A tyrosine sits in a loop of insulin-like growth factor binding protein 7 (IGFBP7), the largest side chain in a site made of strands and their connecting loops. That site is our target, and the binder is a helical miniprotein of 84 residues.

Target sequence: GPSIVTPPKDIWNVTGAKIYMSCEVLGVPTPVLTWNKILRGQYGVQRLELLPGDRDNLAIQTRGGPEKHEVTGWVLISPLSKEDAGEYECHASNSKGEATASARITVVDALQEIP

Starting binder: GPTLAELAAIRREVQRNFEETLANHRRRKRAAAGEAERLRRARRDPEDAEELAEELGRRIGEVYRTHAEFVRNISLEEAALRRQ

Folding the sequences together gives this model.
């Protein structure tokens, strides 16, 4: 099945920043790569797929490599807001299986209150 | 735990995401199927397009299943709160 060659990494930044989260996968057949935001609560875990146009500040981009067996996906967020904080999952699948990897976005105020 | 109002808000957001996800996957599936047909008519290999269409079909099924489970869980929580 698909394999994740470069998983997404945890990101820390302030409100207003521009950030990228990326994921690189390989597979034959070429995998479908999607991104989910993971919501964990008392009623269970929900995966909300990130879609083009969902939010004004968020973009999803996917590109295949020249050999057609590699797919790279990005989540681009600008400007970063506190609503963007949370756990994000790169999900890759084809007829032979699936692979996932996740990372967390942490957001702090650009001007933090003094304790 | 969440109030009835908070559960209603969560239900509305999840419903919107569900509808938009389905529309996106269906559109992509139709596009992949059309590409596969175009390639067949040109006597070229449609395999990548066929696989994409099939995988998007599986994903649509998963979207339905997970949505139904989530809505059921919210409904159970609402009913429990109303009995209090």
């Amino acid at each position: 099945g698909p394999s994740i060659v470069t998983p997404p990494k945890d990101i820390w930044n302030v409100t207003g920043a521009k950030i990228y989260m990326s994921c690189e996968v390989l597979g034959v057949p070429t995998p479908v790569l999607t991104w989910n935001k993971i919501l964990r609560g008392q009623y269970g875990v929900q995966r909300l797929e990130l879609l083009p146009g969902d939010r004004d500040n968020l973009a999803i981009q996917t590109r295949g490599g020249p050999e057609k067996h590699e797919v790279t996906g990005w989540v681009l967020i600008s400007p970063l807001s506190k609503e963007d904080a949370g756990e994000y999952e790169c999900h890759a699948s084809n007829s032979k299986g699936e692979a996932t990897a996740s990372a967390r976005i942490t957001v702090v105020d650009a001007l933090q209150e003094i304790p | 735990g969440p109030t009835l109002a908070e559960l209603a808000a969560i239900r509305r957001e999840v419903q919107r995401n569900f509808e938009e996800t389905l529309a996106n996957h269906r559109r992509r599936k139709r596009a992949a199927a059309g590409e596969a047909e175009r390639l067949r008519r040109a006597r070229r290999d449609p395999e990548d397009a066929e696989e994409l269409a099939e995988e998007l079909g599986r994903r649509i099924g998963e979207v339905y299943r997970t949505h139904a489970e989530f809505v059921r869980n919210i409904s159970l929580e609402e009913a429990a709160l109303r009995r209090q």

Every structure and outcome here is computed, and none has been checked by experiment. Each design alters the template, meaning the best binder so far. The first template is the starting binder, which the model cannot place on the target with confidence.

Problem: What does Glu55Leu, in the binder's second helix, do?

Solution: It is predicted to be deleterious. Neither version docks reliably, so contacts cannot tell us why.

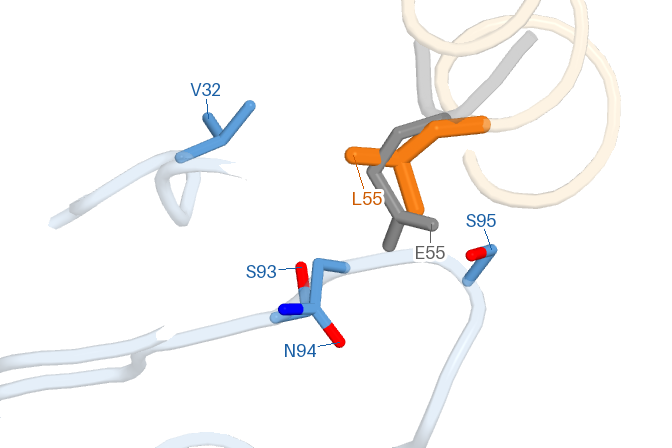
Glu55Leu, with the old side chain in gray, the new one in orange and target Val32, Ser93, Asn94 and Ser95 in blue. Dashes in these pictures mark polar contacts in a single prediction; only those that persist from model to model count as bonds in the text.

Problem: How does Arg59Ala fare in the same helix?

Solution: Trimming this arginine is predicted to be harmful. Again, there is no dependable interface to interpret.

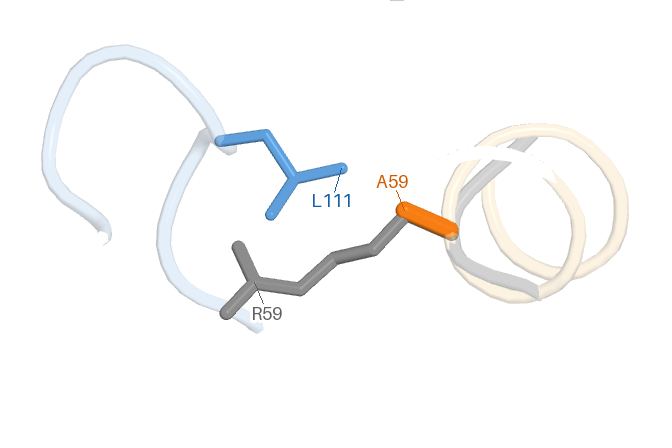
Arg59Ala with target Leu111, the old binder superimposed on the new pose.

Problem: What happens with Ile10Leu and Asn24Tyr together in the first helix?

Solution: The pair is predicted to be strongly beneficial, and this design becomes the template. The binder now has a defined position, with its Tyr24 against the target's loop residues Leu51 and Pro52, while its Leu10 makes no consistent contact. An aromatic ring plausibly suits that nonpolar patch, though neither substitution is tested alone.

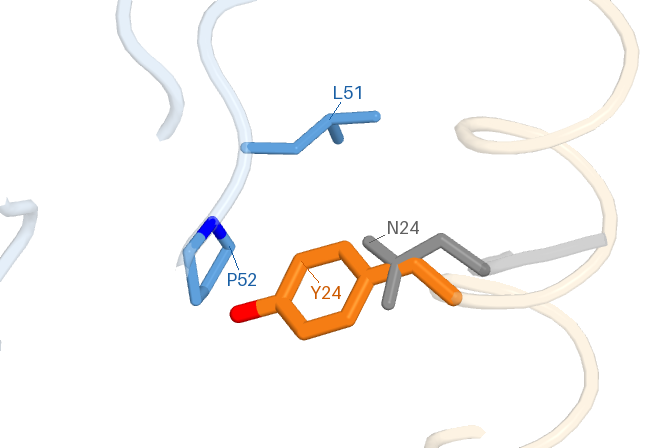
Asn24Tyr beside target Leu51 and Pro52.

Problem: What about a tryptophan in each helix, Tyr24Trp and Leu76Trp?

Solution: Together they are predicted to be very harmful. Trp24 still lies against target Leu51 and Pro52, but Trp76 only grazes target Gln42, whereas Leu76 rests on Tyr43, the target's loop tyrosine. The binder also shifts, perhaps to accommodate the added bulk.

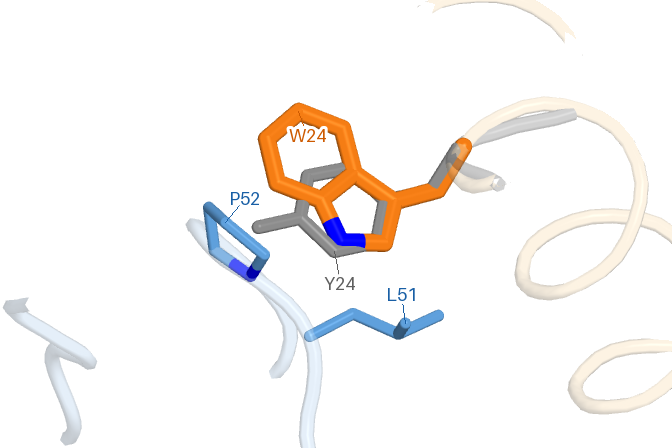
Tyr24Trp with target Leu51 and Pro52.

Problem: How does the template respond to Tyr24Met plus Asn73Leu?

Solution: The predicted effect is severely deleterious. The design gives up the ring facing target Leu51 and Pro52, along with a second-helix asparagine that touches target Tyr43 and hydrogen bonds to its backbone. Leucine's side chain cannot make that bond. The binder no longer docks convincingly, and either substitution could be responsible.

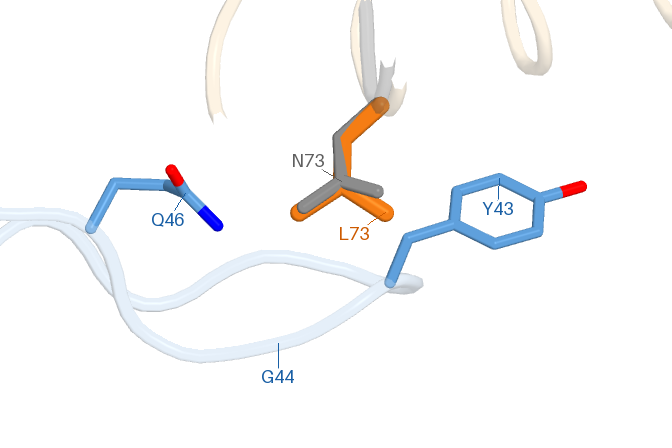
Asn73Leu overlaid on the earlier pose, with target Tyr43, Gly44 and Gln46.

Problem: What comes of Arg28Ile in the first helix?

Solution: This is predicted to be highly harmful. The arginine only brushes target Val32, and isoleucine finds no lasting partner. So small a change in contacts does not explain so large a drop.

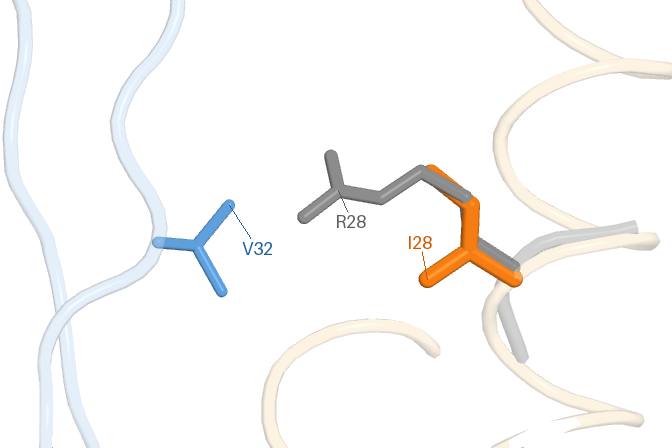
Arg28Ile near target Val32.

Problem: What if two second-helix acids become hydrophobic, through Asp48Leu and Glu51Phe?

Solution: The combination is predicted to be strongly deleterious. In the template, Asp48 sits against target Pro66, while Glu51 meets target Pro29 and hydrogen bonds to target Ser95. With both replaced, the binder's placement becomes uncertain. Polar side chains may suit this region better, but the two effects cannot be separated.

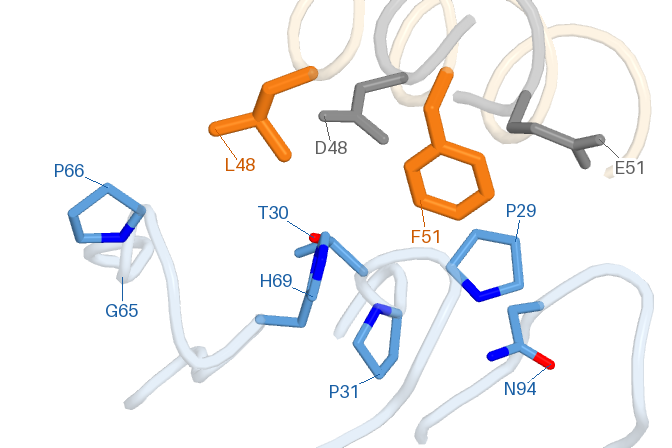
Asp48Leu and Glu51Phe among target residues including Pro29, Thr30, Pro66 and Asn94.

Problem: Where does Arg58His, in the second helix, leave the design?

Solution: Histidine is predicted to be harmful here. Arginine leans on the target's loop residue Ser95, whereas histidine keeps no regular contact, possibly because its compact ring cannot reach in the same way.

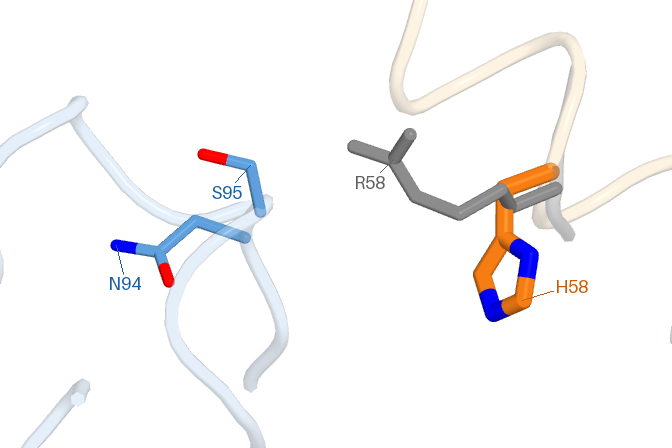
Arg58His with target Asn94 and Ser95.

Problem: What does reversing a first-helix charge with Glu20Arg do?

Solution: The reversal is predicted to be helpful and is carried forward. Glu20 puts a negative charge near the target's equally negative Asp54, while Arg20 forms a salt bridge with it. Turning repulsion into attraction is the likely reason for the gain.

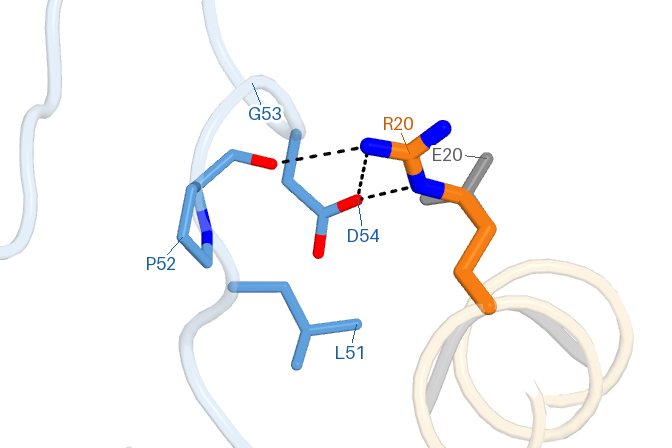
Glu20Arg beside target Leu51, Pro52, Gly53 and Asp54.

Problem: How does Leu52Val play out in the second helix?

Solution: It is predicted to be neutral, so the template stays. Leucine touches target Pro66, while valine touches target Thr30. Binder Asp48 also gains packing and hydrogen bonds with Thr30, but binder His25 stops packing against target Glu49. These changes may offset one another.

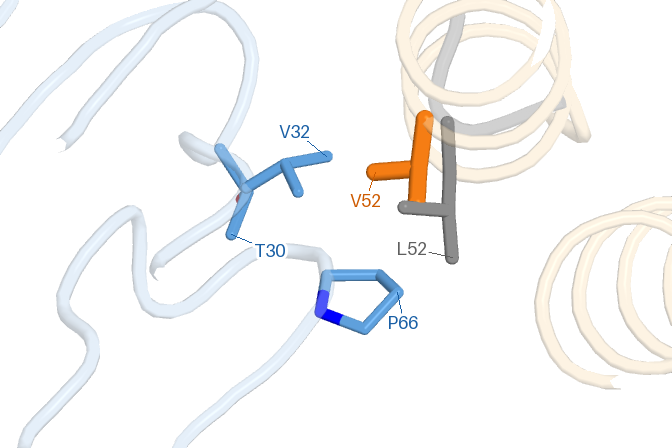
Leu52Val with target Thr30, Val32 and Pro66.

Problem: And lengthening an acid with Asp48Glu?

Solution: The extra carbon is predicted to be harmless, and Asp48 is retained. Aspartate nestles against target Pro66 and Glu67, whereas glutamate hydrogen bonds to target Thr30, apparently an even trade.

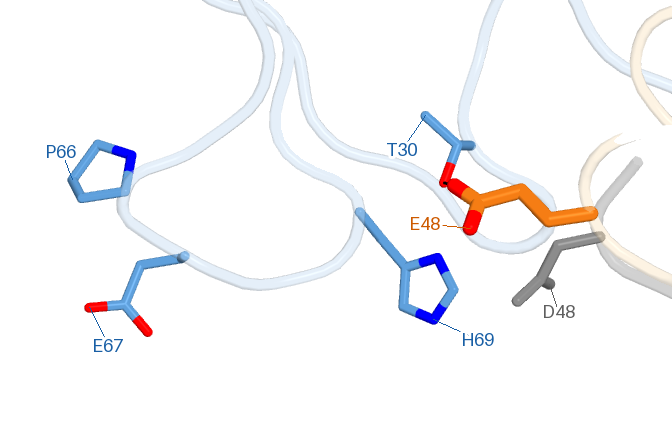
Asp48Glu with target Thr30, Pro66, Glu67 and His69.

Problem: What follows when Phe70Asn swaps a second-helix ring for an amide?

Solution: The swap is predicted to be beneficial and joins the template. Phenylalanine contacts target Leu39 and Gln46. Asparagine keeps the Gln46 contact and adds a hydrogen bond to the backbone of target Arg47. In the binder's first helix, Leu10 now reaches target Gln46, and Val14 reaches both Gln46 and Leu48. A small amide probably suits this strand by pairing with its backbone and letting the neighboring helix settle closer.

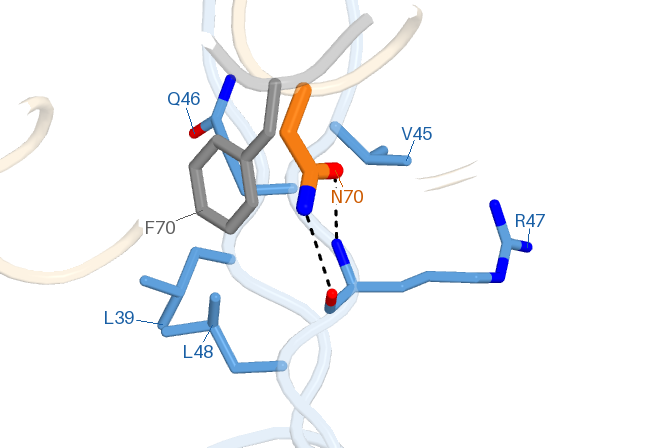
Phe70Asn with target Leu39 and Val45 through Leu48.

Problem: What does Glu55Leu do on this template?

Solution: Here it is predicted to be neutral, and it is not kept. Leucine preserves contact with target Val32 and Asn94 but loses glutamate's hydrogen bonds to Ser93 and the Ser95 backbone. Other residues may compensate: binder Arg59 meets target Thr34 and forms a salt bridge with target Glu49, and binder Glu62 hydrogen bonds to Ser93. The same substitution is predicted to harm the starting binder, so its effect appears to depend on context.

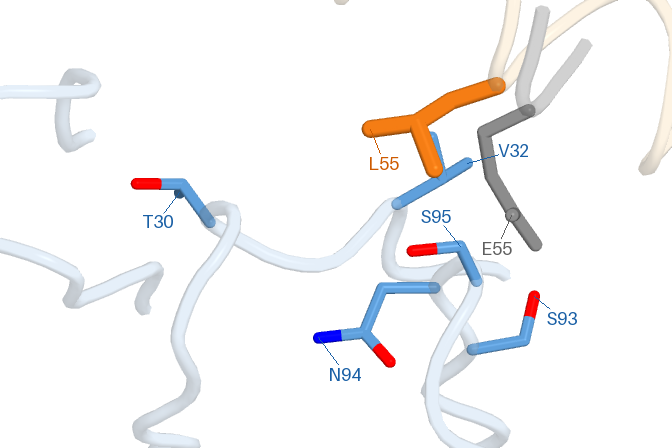
Glu55Leu with target Thr30, Val32 and Ser93 through Ser95.

Problem: How does the charge reversal Arg58Glu turn out?

Solution: It is predicted to be harmless, leaving the template unchanged. Both side chains rest against target Ser95, which histidine fails to do, so flexible reach may matter more than charge. Nearby, binder Glu55 exchanges target Val32 and Ser93 for Pro29, binder Glu51 bonds to the backbone of target Thr30, and binder Arg59 pairs with target Glu49.

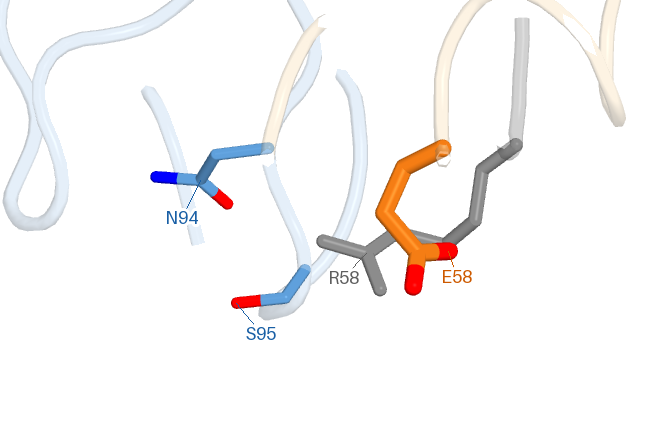
Arg58Glu with target Asn94 and Ser95.

Problem: What about adding a side chain to the second helix with Gly57Arg?

Solution: A neutral effect is predicted, and glycine stays. Neither residue engages the target consistently, which probably explains the indifference.

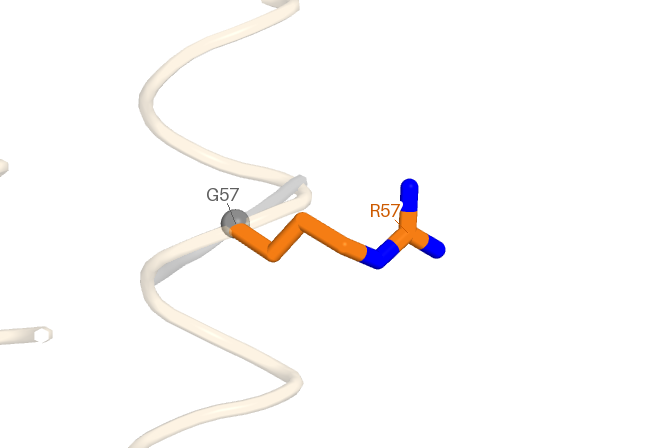
Gly57Arg, with no target residue near enough to draw.

Problem: What does shortening an acid with Glu51Asp do?

Solution: This substitution is predicted to be harmless but is not adopted. Both acids lie against target Pro29, so the shorter one seems sufficient.

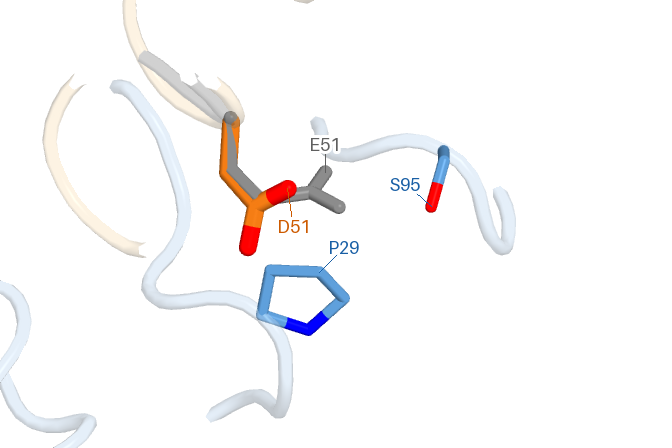
Glu51Asp with target Pro29 and Ser95.

The best design overall carries Ile10Leu, Glu20Arg, Asn24Tyr and Phe70Asn. It ranks far above the start, with a confidently predicted interface.

Final binder: GPTLAELAALRREVQRNFERTLAYHRRRKRAAAGEAERLRRARRDPEDAEELAEELGRRIGEVYRTHAENVRNISLEEAALRRQ

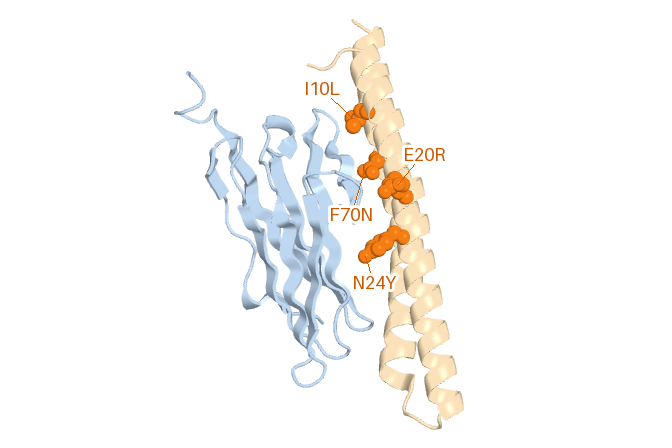
The whole final complex, with the target in pale blue, the binder in pale orange and side chains that differ from the start as orange spheres.

So what does IGFBP7 want? On the binder's first helix, the predictions favor a positive charge at position 20, facing target Asp54, and the pairing of Tyr24, against target Leu51 and Pro52, with Leu10, against target Gln46. Binder Val14, Asn17, Thr21 and His25 line the target stretch from Gln46 to Leu51, and binder Arg16 adds another salt bridge to Asp54.

On the second helix, they favor small amides that hydrogen bond to the target's strand backbone: Asn70 to Arg47 and, with less direct support, Asn73 to Val45. Binder Leu76, Glu77 and Ala80 gather around target Tyr43, Glu55 meets target Val32 and Ser93 through Ser95, and position 58 does best with a side chain that reaches Ser95. Conservative substitutions at 48, 51 and 52 are tolerated, as is arginine at 57.

The predictions argue against an acid facing target Asp54, isoleucine at binder position 28 and histidine at 58. They also disfavor three combinations: tryptophans at 24 and 76, methionine at 24 with leucine at 73, and hydrophobic replacements for both acids at 48 and 51.